# A minibinder on the strands of a CHC2-type zinc finger protein

The starting design is a helical minibinder of 78 residues that lies across the strands of its target, a bacterial zinc finger CHC2-type domain-containing protein.

Starting design: LEDVKQEMLRIIEENKGQNYMPYLIVVKEFRRTVRRRKLSKEEIRRVAEEVWAELKKVIPPQPGAPNFSFNSFLSLLQ

Target, possibly one domain of the full protein: MPDTWVTDLTHFLQDGRLHPALPGPAHRLVEHLGAIVAAVTSVEPDDPLGVRCRRRPGRKPCPGPVDGFIDPESHEICWFCVACGDNGFISNWENTLWDCRNAQSEPRH

In silico complex, binder last:
Amino acid sequence: MPDTWVTDLTHFLQDGRLHPALPGPAHRLVEHLGAIVAAVTSVEPDDPLGVRCRRRPGRKPCPGPVDGFIDPESHEICWFCVACGDNGFISNWENTLWDCRNAQSEPRH
Amino acid sequence: LEDVKQEMLRIIEENKGQNYMPYLIVVKEFRRTVRRRKLSKEEIRRVAEEVWAELKKVIPPQPGAPNFSFNSFLSLLQ
């Protein structure tokens, strides 16, 4: 049965940086969520995110890709694995170290 | 358009009881179908209204989850 993860990224950050004392499971989760934020904010709409599912059912990596989109009203990122149904919602991702929307805000020449 | 609606309704039935998966998968697959079939905004609205009527029944209430609305659903499709 799929789990739904409601996650506020500020819980993983201290002064805009990854919290230095994260336990291993939390560290792995935030790496996954951060990869999702980076992908959603850098790919073209409807392009594949290039993020693999984090689940290991029976110690075998889930084959599913992760997909996602930004909810236009809440501005949370909705993400899900198309194969196993692992899914969640990411809040407070804007202007974090993973938010790649601002990569194009650098001076253009 | 009836074939697009029936496919989305099948997705809802196949995934109901799986928390938010009916909504998430429908958004993904409906967007893909919009591009493949080059549906107009009016065609999208018509099918989305009928699909939403069933989809809203299976979206669970959960503290901390986004409040999914028809307007957000339609916006993601257009």
């Amino acid at each position: 049965m799929p789990d739904t993860w409601v996650t506020d990224l500020t819980h993983f950050l201290q002064d805009g940086r990854l919290h230095p004392a994260l336990p291993g499971p939390a560290h792995r989760l935030v790496e996954h969520l951060g990869a999702i934020v980076a992908a959603v904010t850098s790919v073209e709409p409807d392009d594949p995110l290039g993020v693999r599912c984090r689940r290991r059912p029976g110690r075998k990596p889930c084959p599913g890709p992760v997909d996602g989109f930004i909810d236009p009203e809440s501005h949370e990122i909705c993400w899900f694995c198309v194969a196993c149904g692992d899914n969640g919602f990411i809040s407070n991702w804007e202007n974090t170290l993973w938010d790649c929307r601002n990569a194009q805000s650098e001076p253009r020449h | 358009l009836e074939d697009v609606k029936q496919e989305m309704l099948r997705i809802i039935e196949e995934n109901k009881g799986q928390n938010y998966m009916p909504y998430l998968i429908v958004v993904k697959e409906f967007r893909r179908t919009v591009r493949r079939r080059k549906l107009s905004k009016e065609e999208i609205r018509r099918v989305a209204e009928e699909v939403w009527a069933e989809l809203k029944k299976v979206i669970p209430p959960q503290p901390g989850a986004p409040n999914f609305s028809f307007n957000s659903f339609l916006s993601l499709l257009q």

Every structure and every effect on binding described here is a computational prediction, with no measurement behind it.

Binder helix 2 lays Y20, M21, Y23, L24 and V27 over a largely hydrophobic face that includes target F69, F80 and F89. Farther along, binder K28 pairs with target D67, and R31 and R35 with target D46. The loop before this helix meets the target's N-terminus, a later loop reaches target F89, and helix 4 sits by target P72 and E73.

Each mutant is compared with the baseline, the best design so far. Replacements always refer to binder residues.

## The hydrophobic face and its rim

The M21L/K38R/A65R change is predicted to help binding. Binder L21 keeps methionine's contacts with target F80 and G85 but trades N87 for P2. Binder R65 lies against target F89, as alanine does, and position 38 has no lasting contact in either form. Elsewhere, binder K28 gains a salt bridge to target D47 and R32 pairs with D47 and D67, while R35 leaves target D46. Either the leucine's fit or the new charge pairing could explain the gain. All three replacements enter the baseline.

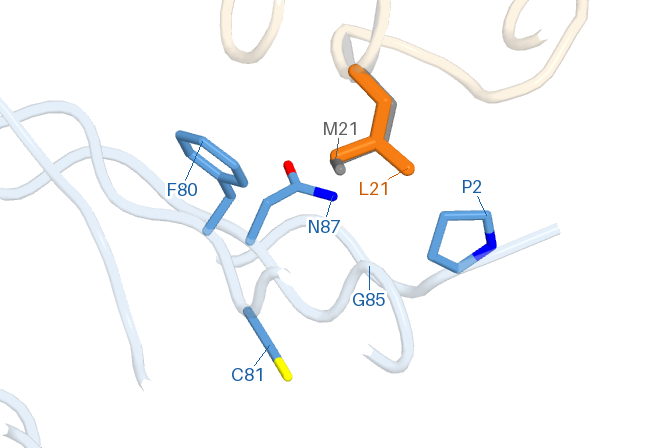
M21L near target P2, F80, G85 and N87, with the old side chain gray, the new one orange and target residues blue. Throughout, dashed lines are the polar contacts of just the one model drawn; the discussion ignores those that don't recur across predictions.

With V27K/S72G/L76H, the binder is expected to grip the target worse. Binder K27 still touches target F69 and adds a salt bridge to D71, and H76 stays against target F69 and P72. Glycine at 72, however, gives up serine's hydrogen bonds to target D71 and E73, and binder Y23 and L24 slip off F69. The lost hydroxyl and the more polar surroundings of that ring may outweigh the new bridge. The baseline stands.

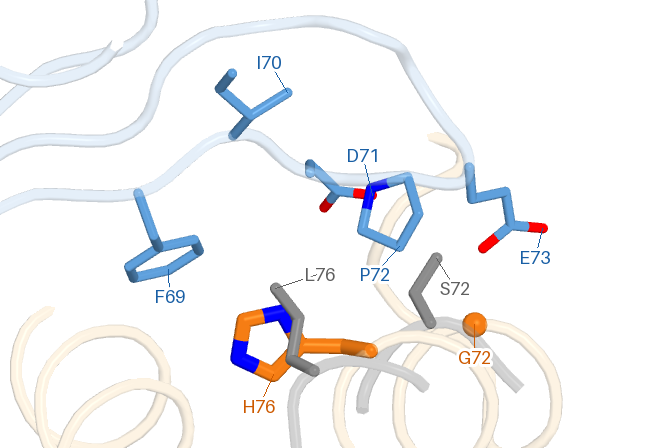
L76H and S72G beside target F69, D71, P72 and E73.

The G17Y/Y23F variant shows far poorer predicted binding and is set aside. Position 17 only grazes target M1 before and after, and binder F23 meets target F69 just as tyrosine does, so the local contacts do not explain the drop. Farther away, binder K28, R32 and R35 all lose their salt bridges to target D47, which suggests that helix 2 settles differently.

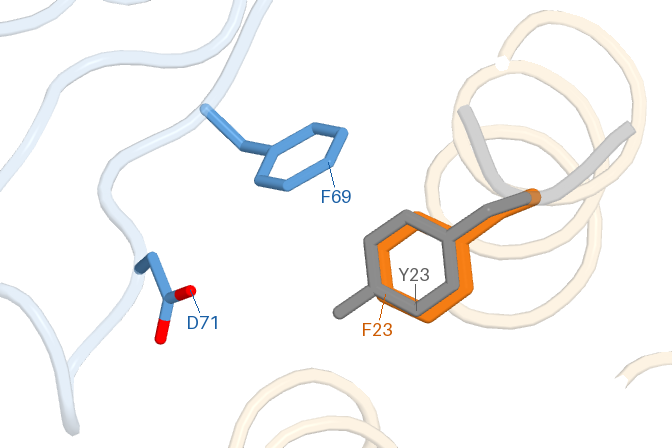
Y23F next to target F69 and D71.

The R32M/P66R/S72H change badly hurts computed binding, and the baseline stays. Binder R66 reaches target E76 and F89, where the baseline's proline has no stable contact, and H72 preserves serine's hydrogen bonds to target D71 and E73. Methionine at 32 touches target D47 but cannot replace arginine's salt bridges to D47 and D67, and binder R35 loses D47 too. Leaving this acidic patch less well paired is a plausible cost.

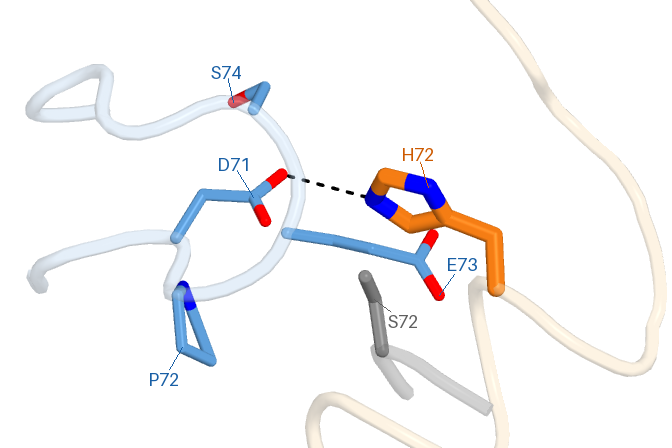
S72H among target D71, P72, E73 and S74.

## The target's N-terminus and the start of helix 2

With Q18N/N19D, the modelled grip on the target is weaker. Binder N18 rests on target P2, as glutamine does. Aspartate at 19 loses asparagine's hydrogen bond to target T4 and only skims M1, P2 and T4. An amide can donate a hydrogen bond whereas a carboxylate cannot, which may matter here. Binder K28 also loses its bridge to target D47, and R32 its bridges to D47 and D67. This mutant is dropped.

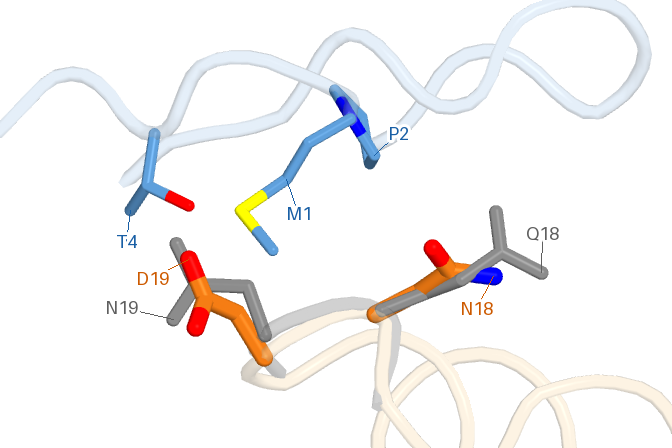
N19D and Q18N alongside target M1, P2 and T4.

The Q18N/Y23M variant shows far better predicted binding and becomes the baseline. Binder N18 again keeps the contact with target P2. Position 23 changes partners: tyrosine lies on target F69, whereas methionine lies on F89. Binder F68 meanwhile moves from target F89 to D71. A flexible hydrophobic chain may suit this spot better than a rigid ring, although neither replacement is tested alone. Notice that Q18N belongs to both this mutant and the previous one, with opposite outcomes.

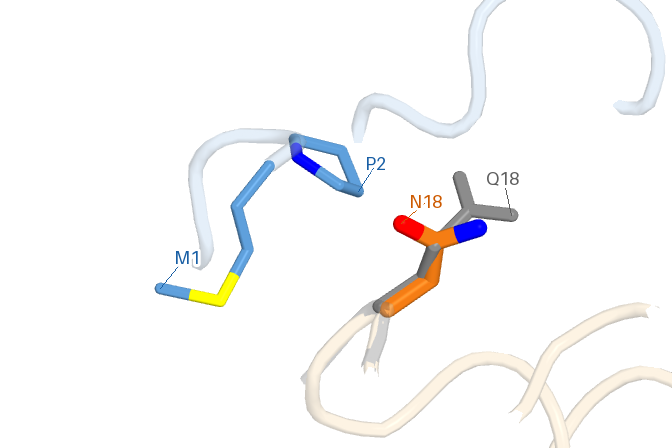
Q18N beside target M1 and P2.

## Helix 2 over the strands

The L24V/Q62V change is predicted to hurt binding severely. Binder L24 spans target F69, F80 and N87, but the shorter valine no longer reaches N87. Binder V62 turns a glancing contact with target F89 into a closer one, while K28 and R32 lose their bridges to target D47. Valine's shorter reach and lower helix propensity could both count against it at 24. Neither replacement is kept.

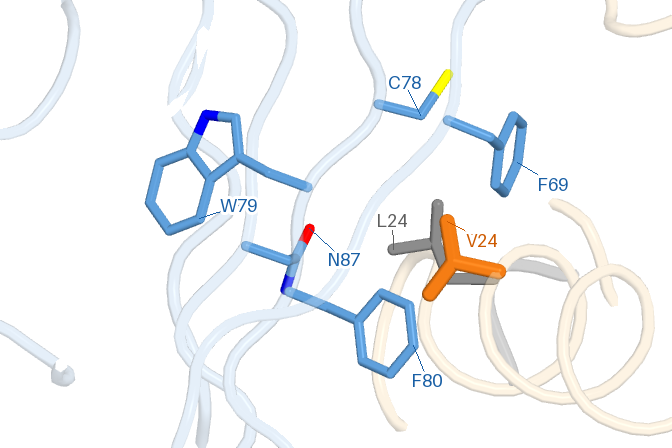
L24V over target F69, C78, F80 and N87.

With L24F/P60R/R65A, the binder is expected to hold the target less well, so the baseline remains. Binder F24 keeps leucine's partners and adds target C78, G88 and F89, while position 60 stays out of steady contact. Alanine at 65 retains target F89 but loses V6 and the salt bridge to E76, and binder N19 lets go of target M1 and T4. The larger ring may displace its neighbours, or the arginine may be missed. Touching more of the target does not guarantee a better design.

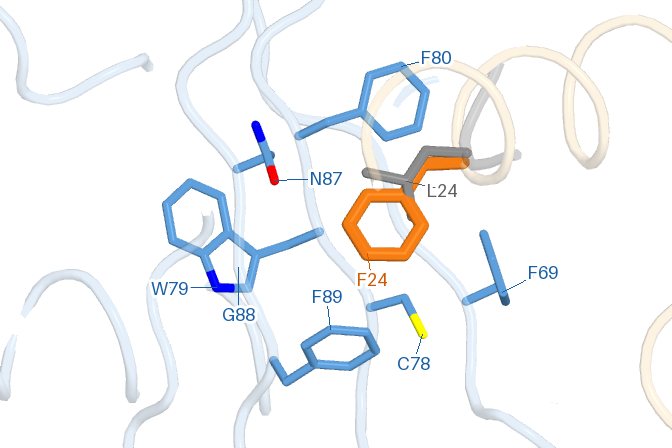
L24F amid target F69, C78, F80, N87, G88 and F89.

## The acidic patch and the flanking contacts

The N18I/K28E variant shows poorer computed binding and is not carried forward. Binder I18 adds target M1 to the existing contact with P2. Glutamate at 28 still lies along target D67, F69 and F80, but it puts a negative charge close to D47 and D67, where lysine forms salt bridges. Repulsion is the likely explanation, since that side chain keeps its packing partners.

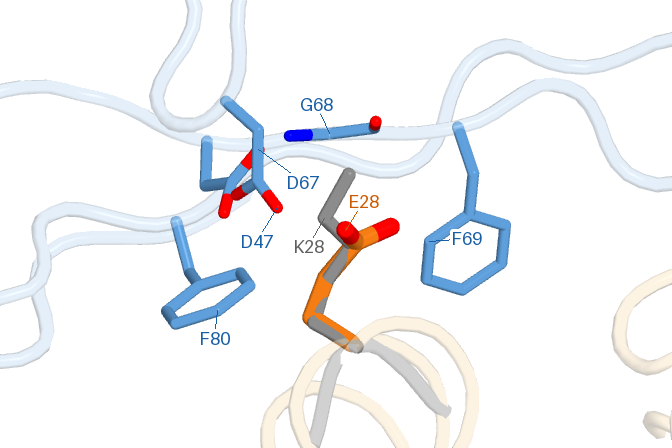
K28E near target D47, D67, F69 and F80.

The R32A/L76Y change greatly weakens predicted binding. Alanine at 32 has no lasting contact with the target, so arginine's bridges to target D47 and D67 disappear, and binder R35 also parts from D47. Binder Y76 meets the same target residues as leucine, F69 and P72. As with R32M, the lost positive charge is a reasonable suspect, though tyrosine's bulk may contribute. The baseline is unchanged.

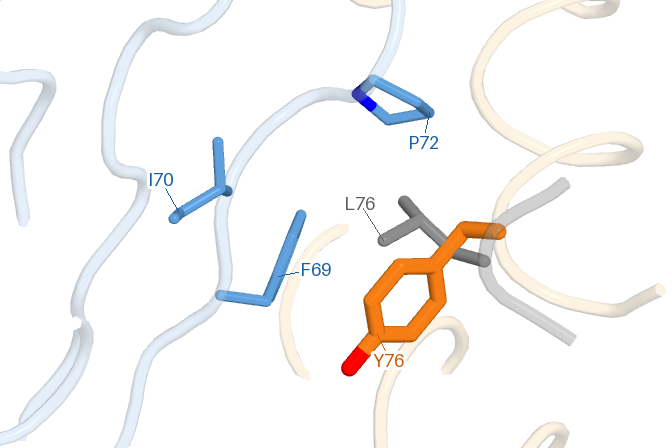
L76Y by target F69, I70 and P72.

With N19W/Y20S/M23I, the binder grips far worse in the model, and the mutant is discarded. Tryptophan at 19 merely brushes target T4, whereas asparagine hydrogen-bonds to T4 and to the backbone of P2. Binder S20 keeps target F89 but loses T4, and I23 fails to hold methionine's contact with F89. All three positions give something up, so the cost may well be shared.

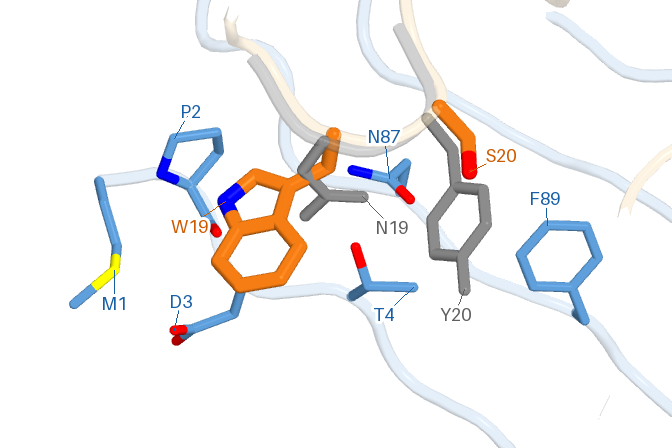
N19W and Y20S with target M1, P2, T4, N87 and F89.

The V27M/K28M/R65V variant shows much poorer predicted binding. Binder M27 touches target F69, as valine does. Methionine at 28 stays against target D67 and F80 but loses F69 and the salt bridges to D47 and D67. Valine at 65 keeps only target F89, giving up V6 and E76. Hydrophobic contact probably cannot substitute for the charge pairing of binder K28 and R65, and the baseline stands.

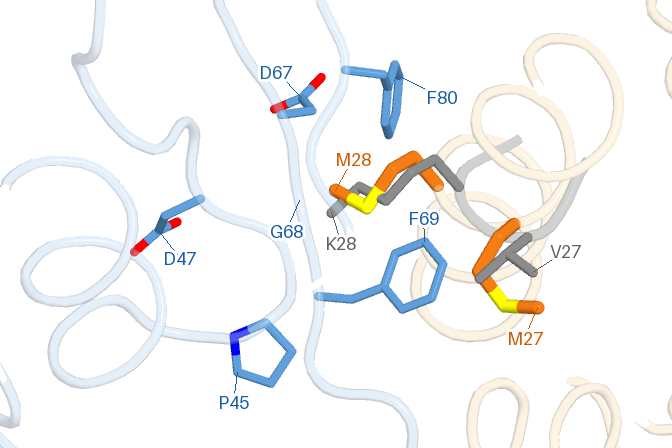
K28M and V27M facing target D47, D67, F69 and F80.

## Around target F80

The L24V/I25A change sharply hurts computed binding and is rejected. In the baseline, binder L24 covers target F69, F80 and N87, and I25 also leans on F80. The mutant cannot be placed reliably on the target, so its contacts are unknown. Shortening both side chains may leave too little hydrophobic surface to seat the helix.

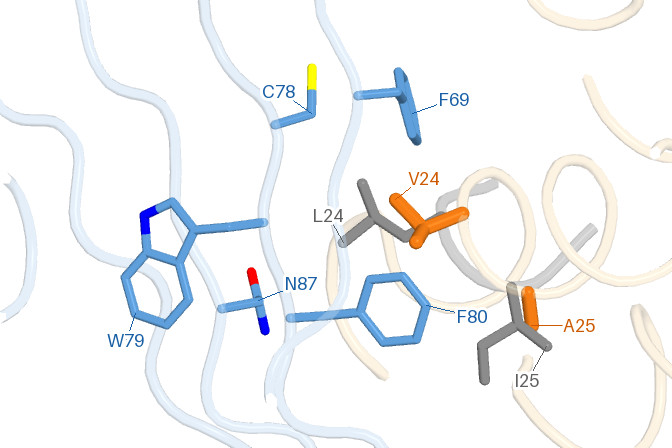
L24V and I25A laid onto the baseline's pose, with target F69, C78, F80 and N87.

With L24Q/L76E, the predicted grip is far weaker, and again the baseline stays. Both original leucines touch target F69, with binder L76 also resting on target P72. No trustworthy arrangement emerges for the mutant, so we can reason only from the old contacts. Burying an amide and a carboxylate on this nonpolar surface would probably strip them of water with little in return.

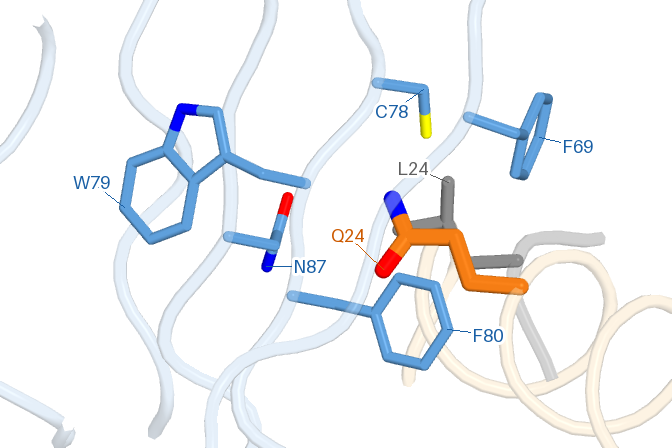
L24Q with target F69, C78, F80 and N87.

The L21V/R32E variant shows far poorer modelled binding and is not kept. Valine at 21 retains target G85 but loses leucine's contacts with P2 and F80. Glutamate at 32 exchanges the bridges to target D47 and D67 for a like charge near D47. Reduced packing and repulsion probably both contribute.

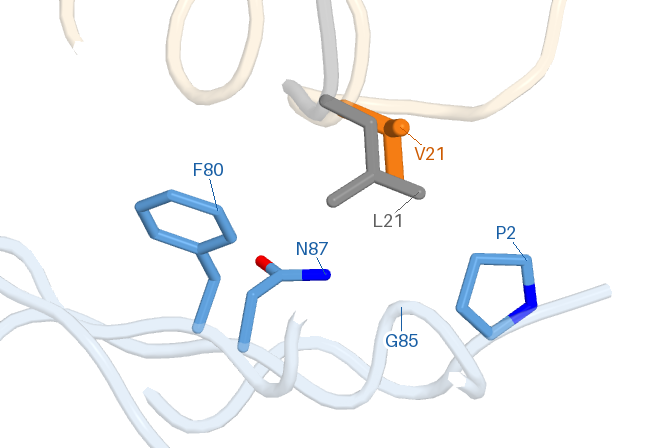
L21V beside target P2, F80, G85 and N87.

The L21N/R35Y change is predicted to hurt binding greatly, leaving the baseline in place. It removes the leucine that meets target P2, F80 and G85, along with the arginine that pairs with target D47. The mutant's position is too uncertain to give new contacts. Plausibly, asparagine is too polar for the first site and tyrosine lacks the charge for the second.

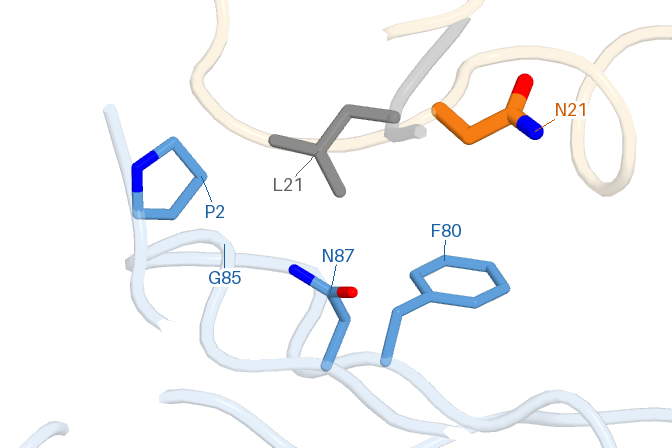
L21N with target P2, F80, G85 and N87.

## The interface as a whole

The best design overall is the Q18N/Y23M mutant, which carries Q18N/M21L/Y23M/K38R/A65R relative to the start. It is predicted to bind far better than the starting design, and its interface is modelled with confidence.

Final design: LEDVKQEMLRIIEENKGNNYLPMLIVVKEFRRTVRRRRLSKEEIRRVAEEVWAELKKVIPPQPGRPNFSFNSFLSLLQ

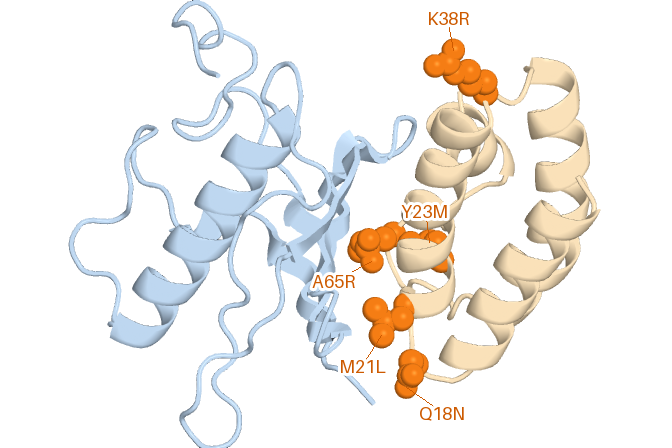
The whole final complex, with the target pale blue, the binder pale orange and the side chains that differ from the start as orange spheres.

Because every mutant combines replacements, the preferences of single positions are inferences. The predictions favor a hydrophobic stripe on helix 2 over target F69, F80 and F89, with leucines at binder positions 21 and 24 and a flexible methionine at 23, supported by Y20, I25 and V27. Binder L76 extends this cover to target P72.

Around that stripe, they favor long, positively charged side chains: binder K28, R32 and R35 at the patch formed by target D47 and D67, and binder R65 at target E76. Small, neutral hydrogen-bonding residues suit the edges, with binder N19 at target P2 and T4, and binder S72 at target D71 and E73.

The predictions argue against shorter or polar side chains at binder positions 21 and 24, neutral or acidic ones at 28 and 32, and giving up the amide at 19. Nor do they support an aromatic ring at 24, or a ring or an acid at 76. What they favor for this target is well-fitted aliphatic packing on its phenylalanines, with positive charge facing the acidic residues alongside.